A glutamate sits midway along the binding site of the target, a bacterial STAS/SEC14 domain-containing protein, and pairs with two arginines of a 63-residue minibinder. The structures and binding effects described here are a prediction model's educated guesses, and none has been measured.

Target sequence: MTTVRVETEISFDKLLKAVEQLSQNDLEQLMNQVLALQARHKAPSLPKDESDLMLKISQGLPSETRKRLGKLVARRQEEKLTPEEHQELLRLTDLLEKSDAERMKHISELARIRGVSIEVLMEELGISQCAHA

Starting binder sequence: MSIEELKEEIFIQFLKTFIRRSKILISPNMDKETKKKELKDRFERMKKNFEVLLEYVDEIAEQ

Predicted complex (target, then binder):
């Protein structure tokens, strides 16, 4: 199989429309990548502690794990899980919750440094530990 | 914001997440004993994660 790369210009408006089409899971993944990029861009100008915290907060489950978890949640909501998939969902949820707790350590520290509540900081960073419908 | 207010806010976030995810994970088709066991196991894990995080919050408050 032969692949060909094509470079093209995409306007910001077209990029925004593409982003609007993302699933909730893909949007969360995009937001984490944007946060990591911001941390790297601002690292020379931020206090070292804050830039390190922002980088740690941007880290999470591997993207493949998040995609698998999202698929299992969708299948659970459709009542299509097999018993084996149910056990996998439980295991991946445990991993997610351990990751969330680790991120909350860094979120808590950053919130204290910035003098804001955790809820305000999470909204500013575009992250949610509490899933919404 | 005080350390105690921070701990309370963290607890509320853990509870909201626990309730919402438990509703997703617990199928109406599961038998009662399985639902009870899974809910208990999830609550104990949440409790442990929360206690570890409170220790961390105390450590950063002492810095």
């Amino acid at each position: 199989m032969t692949t060909v790369r094509v470079e093209t210009e995409i306007s910001f408006d077209k990029l925004l429309k593409a982003v609007e089409q993302l699933s909730q899971n893909d949007l969360e993944q995009l937001m984490n990548q944007v946060l990591a990029l911001q941390a790297r861009h601002k690292a020379p100008s931020l206090p070292k502690d804050e830039s390190d915290l922002m980088l740690k907060i941007s880290q999470g489950l591997p993207s493949e794990t998040r995609k698998r978890l999202g698929k299992l949640v969708a299948r659970r909501q459709e009542e299509k899980l097999t018993p084996e998939e149910h056990q996998e969902l439980l295991r991946l949820t445990d991993l997610l919750e351990k990751s969330d707790a680790e991120r909350m350590k860094h979120i808590s520290e950053l919130a204290r440094i910035r003098g804001v509540s955790i809820e305000v900081l999470m909204e500013e960073l575009g992250i949610s530990q509490c899933a919404h419908a | 914001m005080s350390i105690e207010e921070l701990k309370e806010e963290i607890f509320i976030q853990f509870l909201k997440t626990f309730i919402r995810r438990s509703k997703i994970l617990i199928s109406p088709n599961m038998d009662k004993e399985t639902k009870k066991k899974e809910l208990k196991d999830r609550f104990e894990r949440m409790k442990k994660n929360f206690e570890v995080l409170l220790e961390y919050v105390d450590e950063i408050a002492e810095q």

Each candidate is built on the best design so far, called the parent sequence. Substitutions are always in the binder, and every residue numbered above 63 belongs to the target.

The first candidate is I3T+E9S+P28L+Y56A. E9 hydrogen-bonds to the target's I118 backbone, while Y56 lies against K105 and hydrogen-bonds to E109. I3 and P28 only graze the target. Predicted affinity is far lower than the parent sequence's. No reliable bound arrangement emerges, so the loss of those hydrogen bonds is only a possible cause.

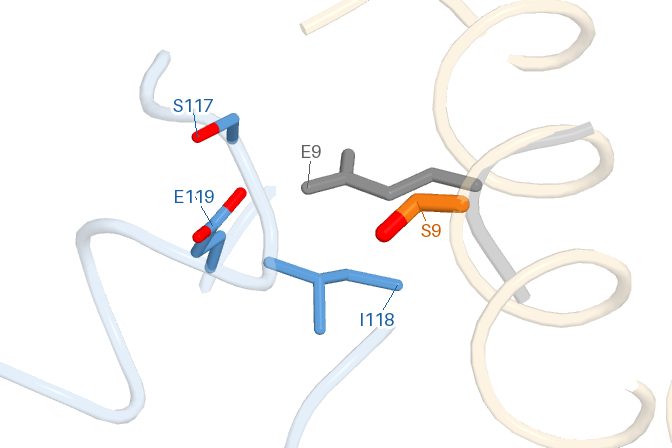
E9S overlaid on the parent's pose near S117, I118 and E119, with the old side chain gray, the new one orange and target residues blue. Throughout, dashed lines are the polar contacts of just the one model drawn; the discussion ignores those that don't recur across predictions.

In S27P+M30L+V52E, the serine being replaced hydrogen-bonds to target R76 and E79, M30 brushes H86, and V52 has no steady partner. The set is expected to leave binding about as it is, and is not kept. P27 rests against R76 and Q77, which may compensate for the lost hydrogen bonds.

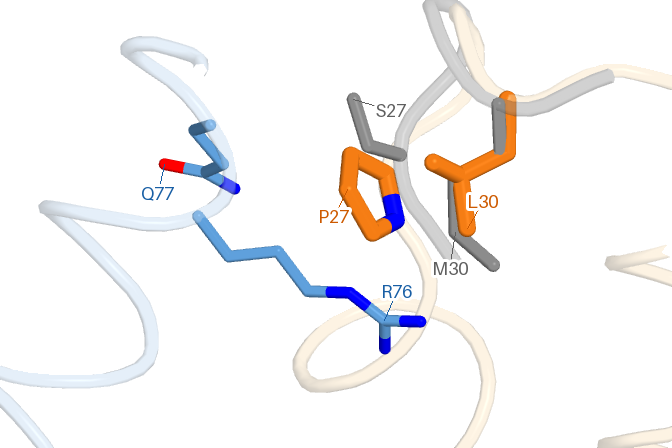
S27P and M30L near target R76 and Q77, with the parent overlaid on the new pose.

Q13E+R21E+N29Q+I60K alters R21, which forms salt bridges with target E97 and D100. Q13 touches M104, I60 touches E109, and N29 skims E79. The computed outcome is strongly negative for binding. The binder shifts, and I10 loses M104 and I118. E21 places a negative charge beside two acidic residues, making repulsion a likely contributor, though its effect is not isolated.

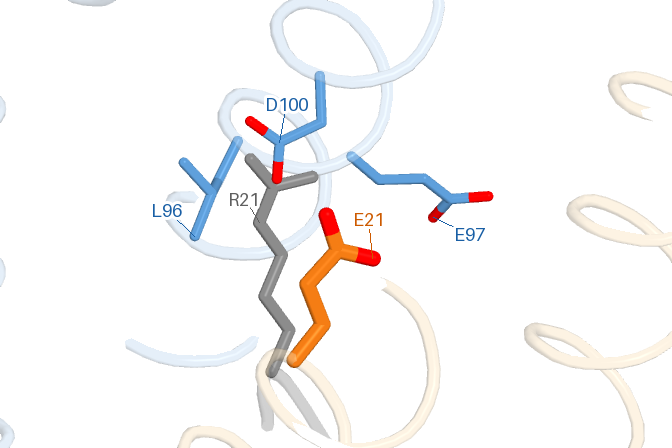
R21E near target L96, E97 and D100, with the parent overlaid on the new pose.

Next comes L6V+I26Q+E38P+R42Y. L6 contacts target I118, I26 grazes R76, E38 hydrogen-bonds to H86, and R42 pairs with E97. Affinity is estimated to be far below the parent sequence's, and the binder cannot be placed with confidence. Both the missing salt bridge and the proline, which tends to disrupt helices, could contribute.

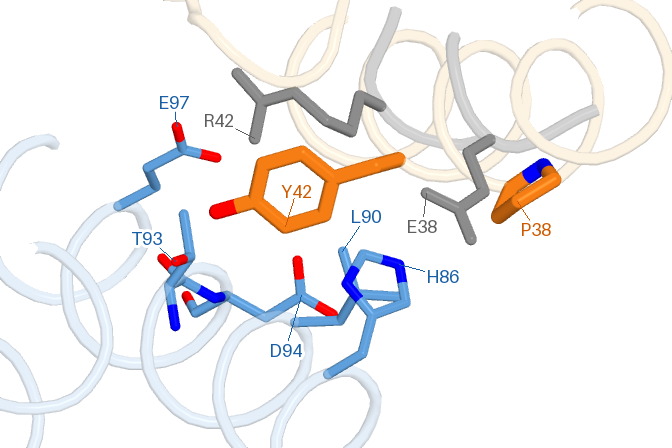
R42Y and E38P overlaid on the parent's pose near target H86, L90, T93, D94 and E97.

M1L+F14I+R20K+R42F changes M1, next to target S117, and F14, next to A101, along with R20, which brushes C130 and H132, and R42, the partner of E97. Modelled affinity is much lower, again without a dependable pose. Losing R42 is the feature shared with the previous candidate, although any of the four substitutions could matter.

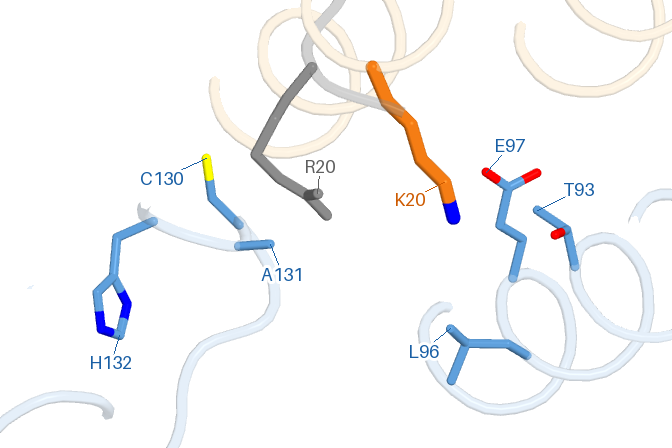
R20K overlaid on the parent's pose near target residues including E97, C130 and H132.

In I10T+K16G+R21M+Y56F, the original I10 nestles against target M104 and I118, R21 bridges E97 and D100, and Y56 meets K105 and E109. K16 has no lasting contact. The combination is expected to weaken binding greatly. With no trustworthy pose, the causes are conjecture: lost charge pairing, less nonpolar surface, or a helix loosened by glycine.

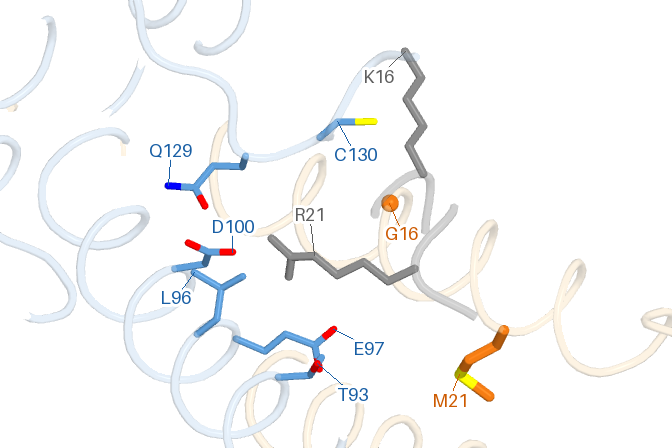
R21M and K16G overlaid on the parent's pose near target residues including L96, E97 and D100.

R42Y alone replaces the arginine in the binder's second helix that pairs with target E97. The computed effect on binding is strongly negative, and no convincing complex forms. This single substitution is therefore enough to undo the predicted interface, probably because a neutral aromatic ring cannot replace arginine's charge beside the glutamate.

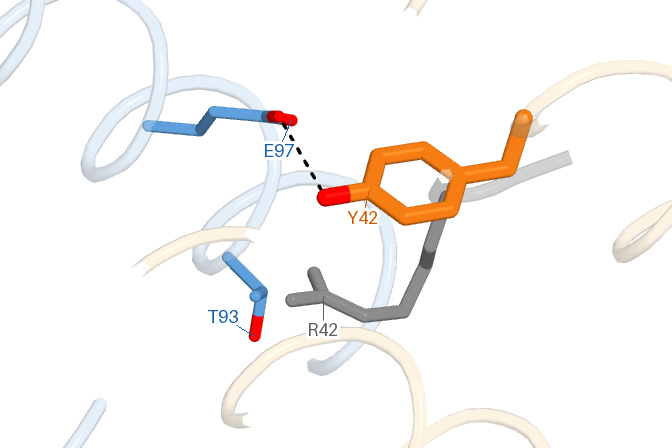
R42Y with target T93 and E97.

About one helical turn along, R45H replaces an arginine that lies against target D94 and forms a salt bridge with it. Affinity is estimated to be lower than the parent sequence's. H45 hydrogen-bonds to D94, but histidine is mostly uncharged at neutral pH, and that bond appears to be an incomplete substitute for an ion pair.

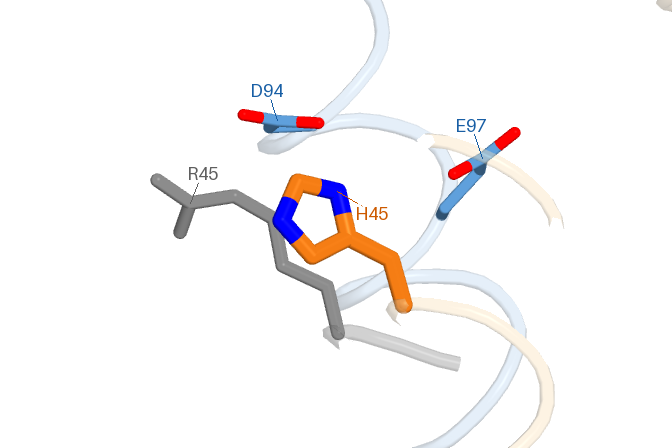
R45H with target D94 and E97.

R45M exchanges the same partner of D94 for a flexible, nonpolar side chain. Predicted affinity is lower than the parent sequence's. M45 leans on target E97, and the salt bridge is gone. Taken with the histidine result, this suggests that the position needs a positive charge.

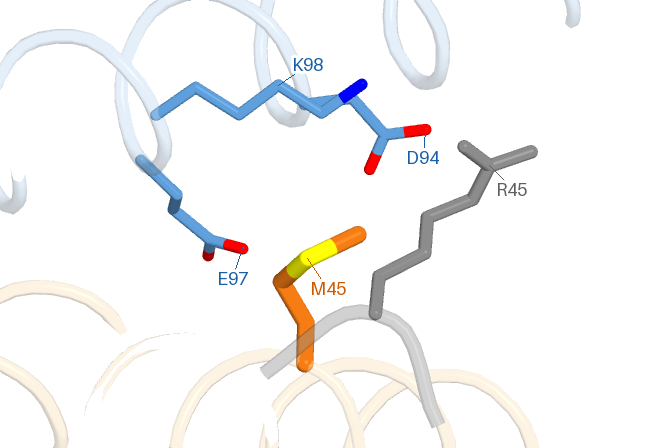
R45M with target D94, E97 and K98.

L6M+S27P+V52E+Y56F revisits L6 at target I118, S27 at R76 and E79, the unengaged V52, and Y56 at K105 and E109. It is expected to improve binding, and becomes the parent sequence. M6 reaches S108 as well as I118, P27 rests on R76, and F56 lies along K105 and E109 without tyrosine's hydrogen bond. Better packing may explain the gain. S27P and V52E appeared earlier in a neutral candidate, which points tentatively to L6M or Y56F, but neither is tested alone.

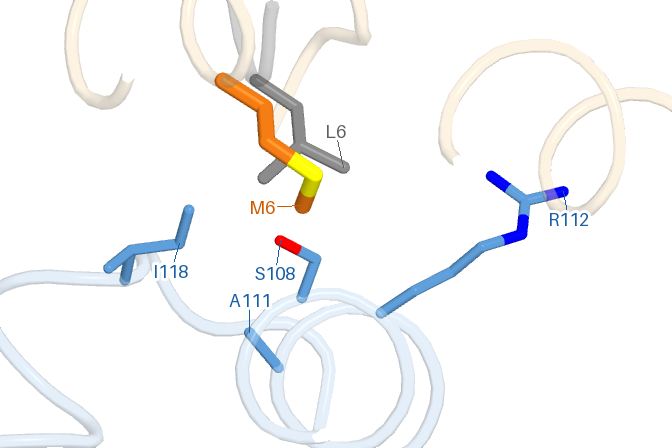
L6M with target S108, A111, R112 and I118.

Q13I replaces a glutamine that touches target Q129 in the new parent sequence. The computed outcome is positive for binding, and the substitution is carried forward. I13 keeps Q129 and adds M104, while binder E9 gains a hydrogen bond to the E119 backbone. Isoleucine probably suits the nonpolar methionine better than an amide does, extending the hydrophobic cluster around binder I10.

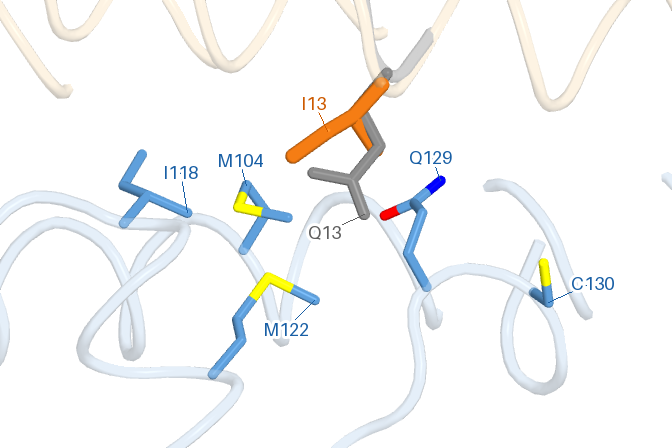
Q13I with target M104, I118, M122, Q129 and C130.

R45K returns to the arginine paired with target D94. Affinity is estimated to be close to the parent sequence's, so arginine stays. K45 preserves the salt bridge, whereas histidine and methionine do not, supporting the inference that charge matters more here than the exact shape of the side chain.

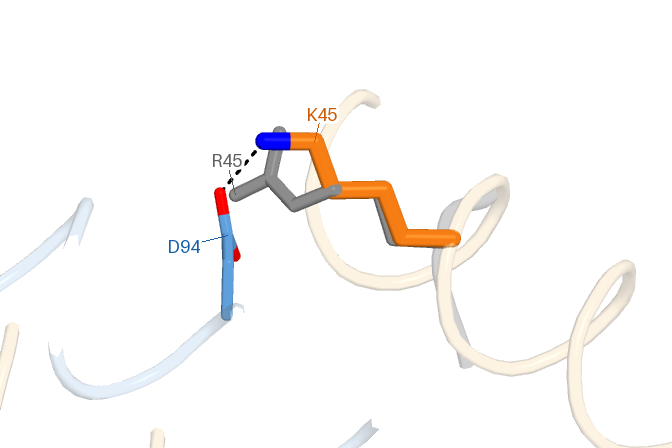
R45K with target D94.

I10Y changes the isoleucine seated against target M104 and I118. Modelled affinity is lower than the parent sequence's. Y10 keeps both contacts and hydrogen-bonds to S108 and the M104 backbone, but binder I13 loses M104 and F14 loses A101. The larger ring may hold its neighbours away from the target, costing more than its hydrogen bonds return.

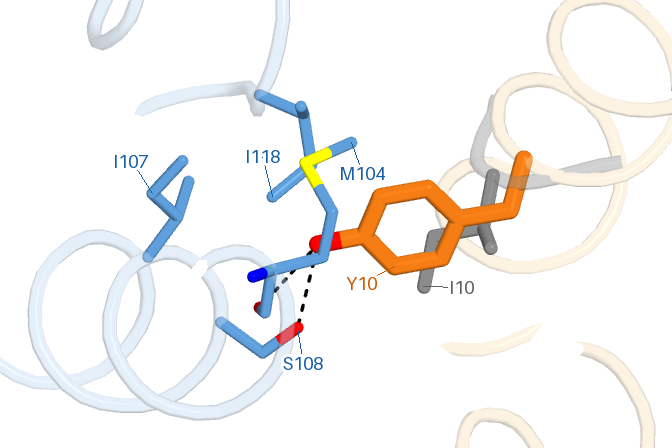
I10Y with target M104, I107, S108 and I118.

In M6L+I10N+N49D, M6 starts against target S108 and I118, I10 against M104 and I118, and N49 against A101. Binding is expected to stay about the same, and the parent sequence is retained. L6 touches R112 and I118, N10 trades its packing for a hydrogen bond to S108, and D49 forms a salt bridge with K98. Polar gains may be offsetting hydrophobic losses, so the individual substitutions need not be neutral.

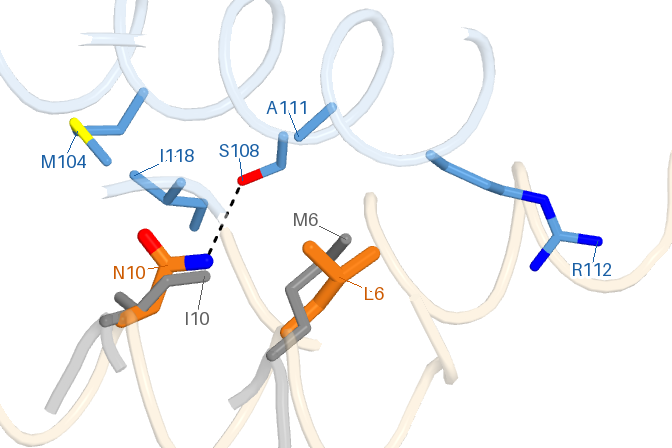
M6L and I10N with target M104, S108, A111, R112 and I118.

M6R+R20L+I60V+A61L also changes M6, together with R20, which skims target C130 and H132. I60 contacts E109 and R112, and the backbones of I60 and A61 hydrogen-bond to R112. The computed result is strongly negative for binding. R6 keeps I118 and bonds to the V116 backbone, V60 disengages, and L61 lies on S108, E109 and R112. Placing a charge by nonpolar I118 and losing the bonds to R112 are both plausible costs.

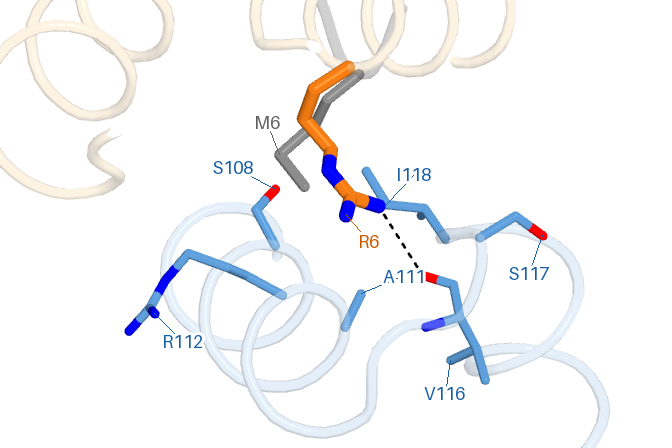
M6R with target S108, A111, R112, V116, S117 and I118.

M1P+F50L+L53V involves M1 beside target S117, L53 against M104 and K105, and F50, which has no steady target contact. Affinity is estimated to be higher, making this the new parent sequence. P1 touches V116 and S117, V53 sits on A101 and M104, and binder M6 gains R112. Smaller side chains may let the second helix settle more snugly, though the credit cannot be divided among the three substitutions.

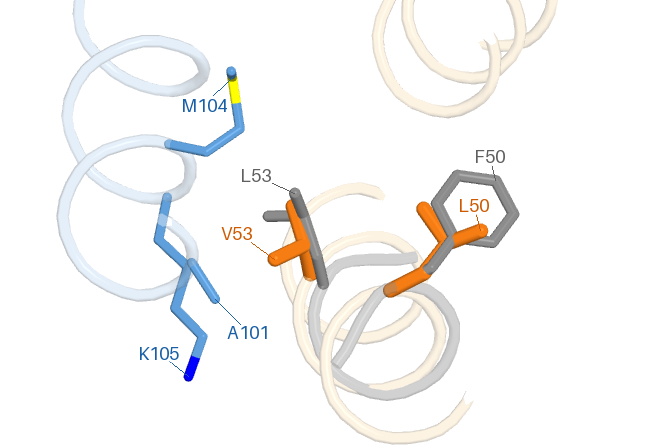
L53V and F50L with target A101, M104 and K105.

In E9N+R20S+E52W, the original E9 hydrogen-bonds to the target backbone at I118 and E119 but lies near E119's negative charge. R20 touches C130, and E52 sits near the like-charged E102. Predicted affinity is similar to the parent sequence's, and the candidate is set aside. W52 spreads over A101, E102 and K105, while N9 loses its contacts and S20 hardly reaches C130. New packing and reduced repulsion may balance those losses.

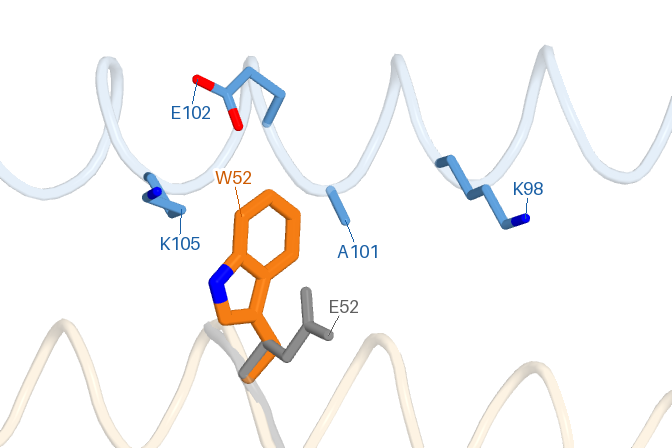
E52W with target K98, A101, E102 and K105.

I3T replaces an isoleucine in glancing contact with target R112. It is expected to leave binding essentially unchanged, and is not adopted. T3 has no stable partner, suggesting that this position contributes little to the interface.

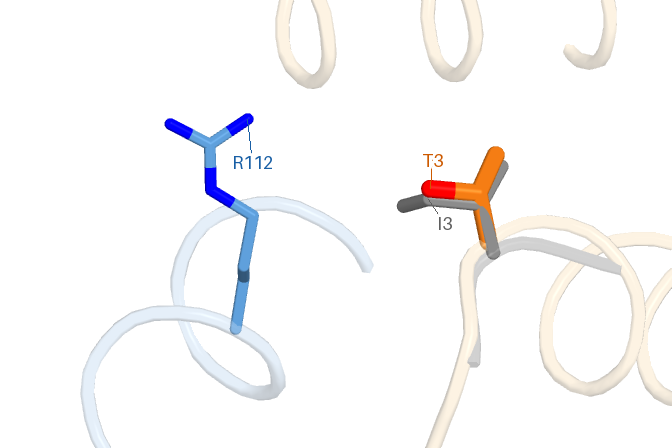
I3T with target R112.

P27L changes the loop proline resting on target R76. The computed outcome is flat for binding, so proline stays. L27 reaches both R76 and H86, but binder E38 loses its hydrogen bond and packing with H86. One contact seems simply to replace another.

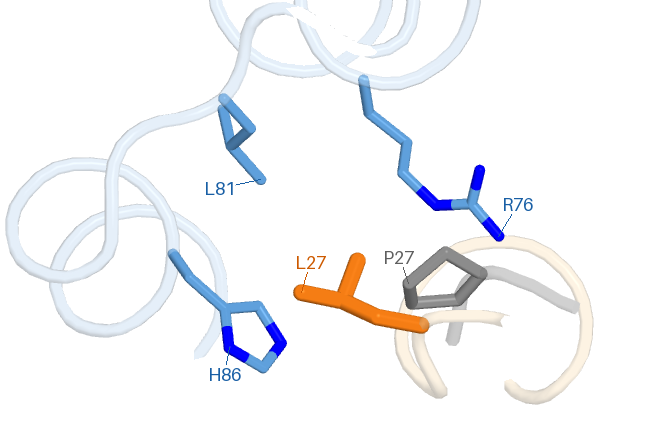
P27L with target R76, L81 and H86.

The best design overall is M1P+L6M+Q13I+S27P+F50L+V52E+L53V+Y56F. Its interface is confidently modelled, and it is predicted to bind far better than the starting design.

Final binder sequence: PSIEEMKEEIFIIFLKTFIRRSKILIPPNMDKETKKKELKDRFERMKKNLEEVLEFVDEIAEQ

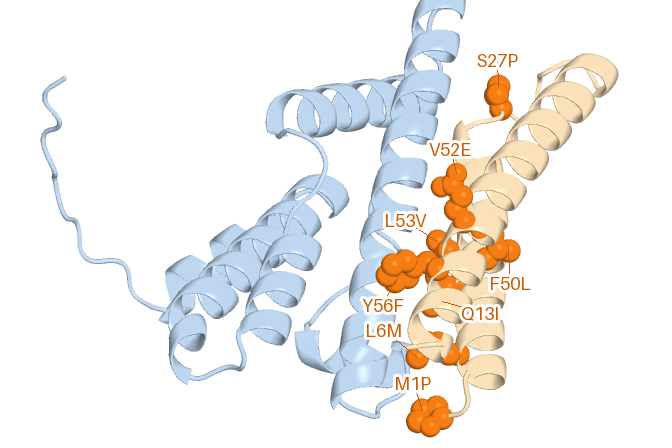
The final complex, with the target pale blue, the binder pale orange and side chains that differ from the start as orange spheres.

For this target, the predictions favor positive charges facing its acidic stretch: binder R21 against E97 and D100, R42 against E97, and arginine or lysine at position 45 against D94. Single substitutions support this at positions 42 and 45, while the evidence for R21 comes from combinations.

They also favor nonpolar side chains over target A101, M104 and I118, supplied by binder M6, I10, I13, F14 and V53, with the clearest gain coming from isoleucine at position 13. Around this patch, F56 and I60 cover target K105, E109 and R112, and E9 holds the backbone of I118 and E119. At the other end, binder L25 meets L89, L90 and T93, and E38 bonds to H86. Positions 3, 27 and 52 appear more permissive.

The predictions argue against neutralizing or reversing the charges at binder positions 21, 42 and 45, and against a ring as bulky as tyrosine at position 10. Less certainly, they discourage arginine at position 6 and proline or glycine within the helices. An added contact seems most useful when the existing salt bridges and neighbouring packing survive it.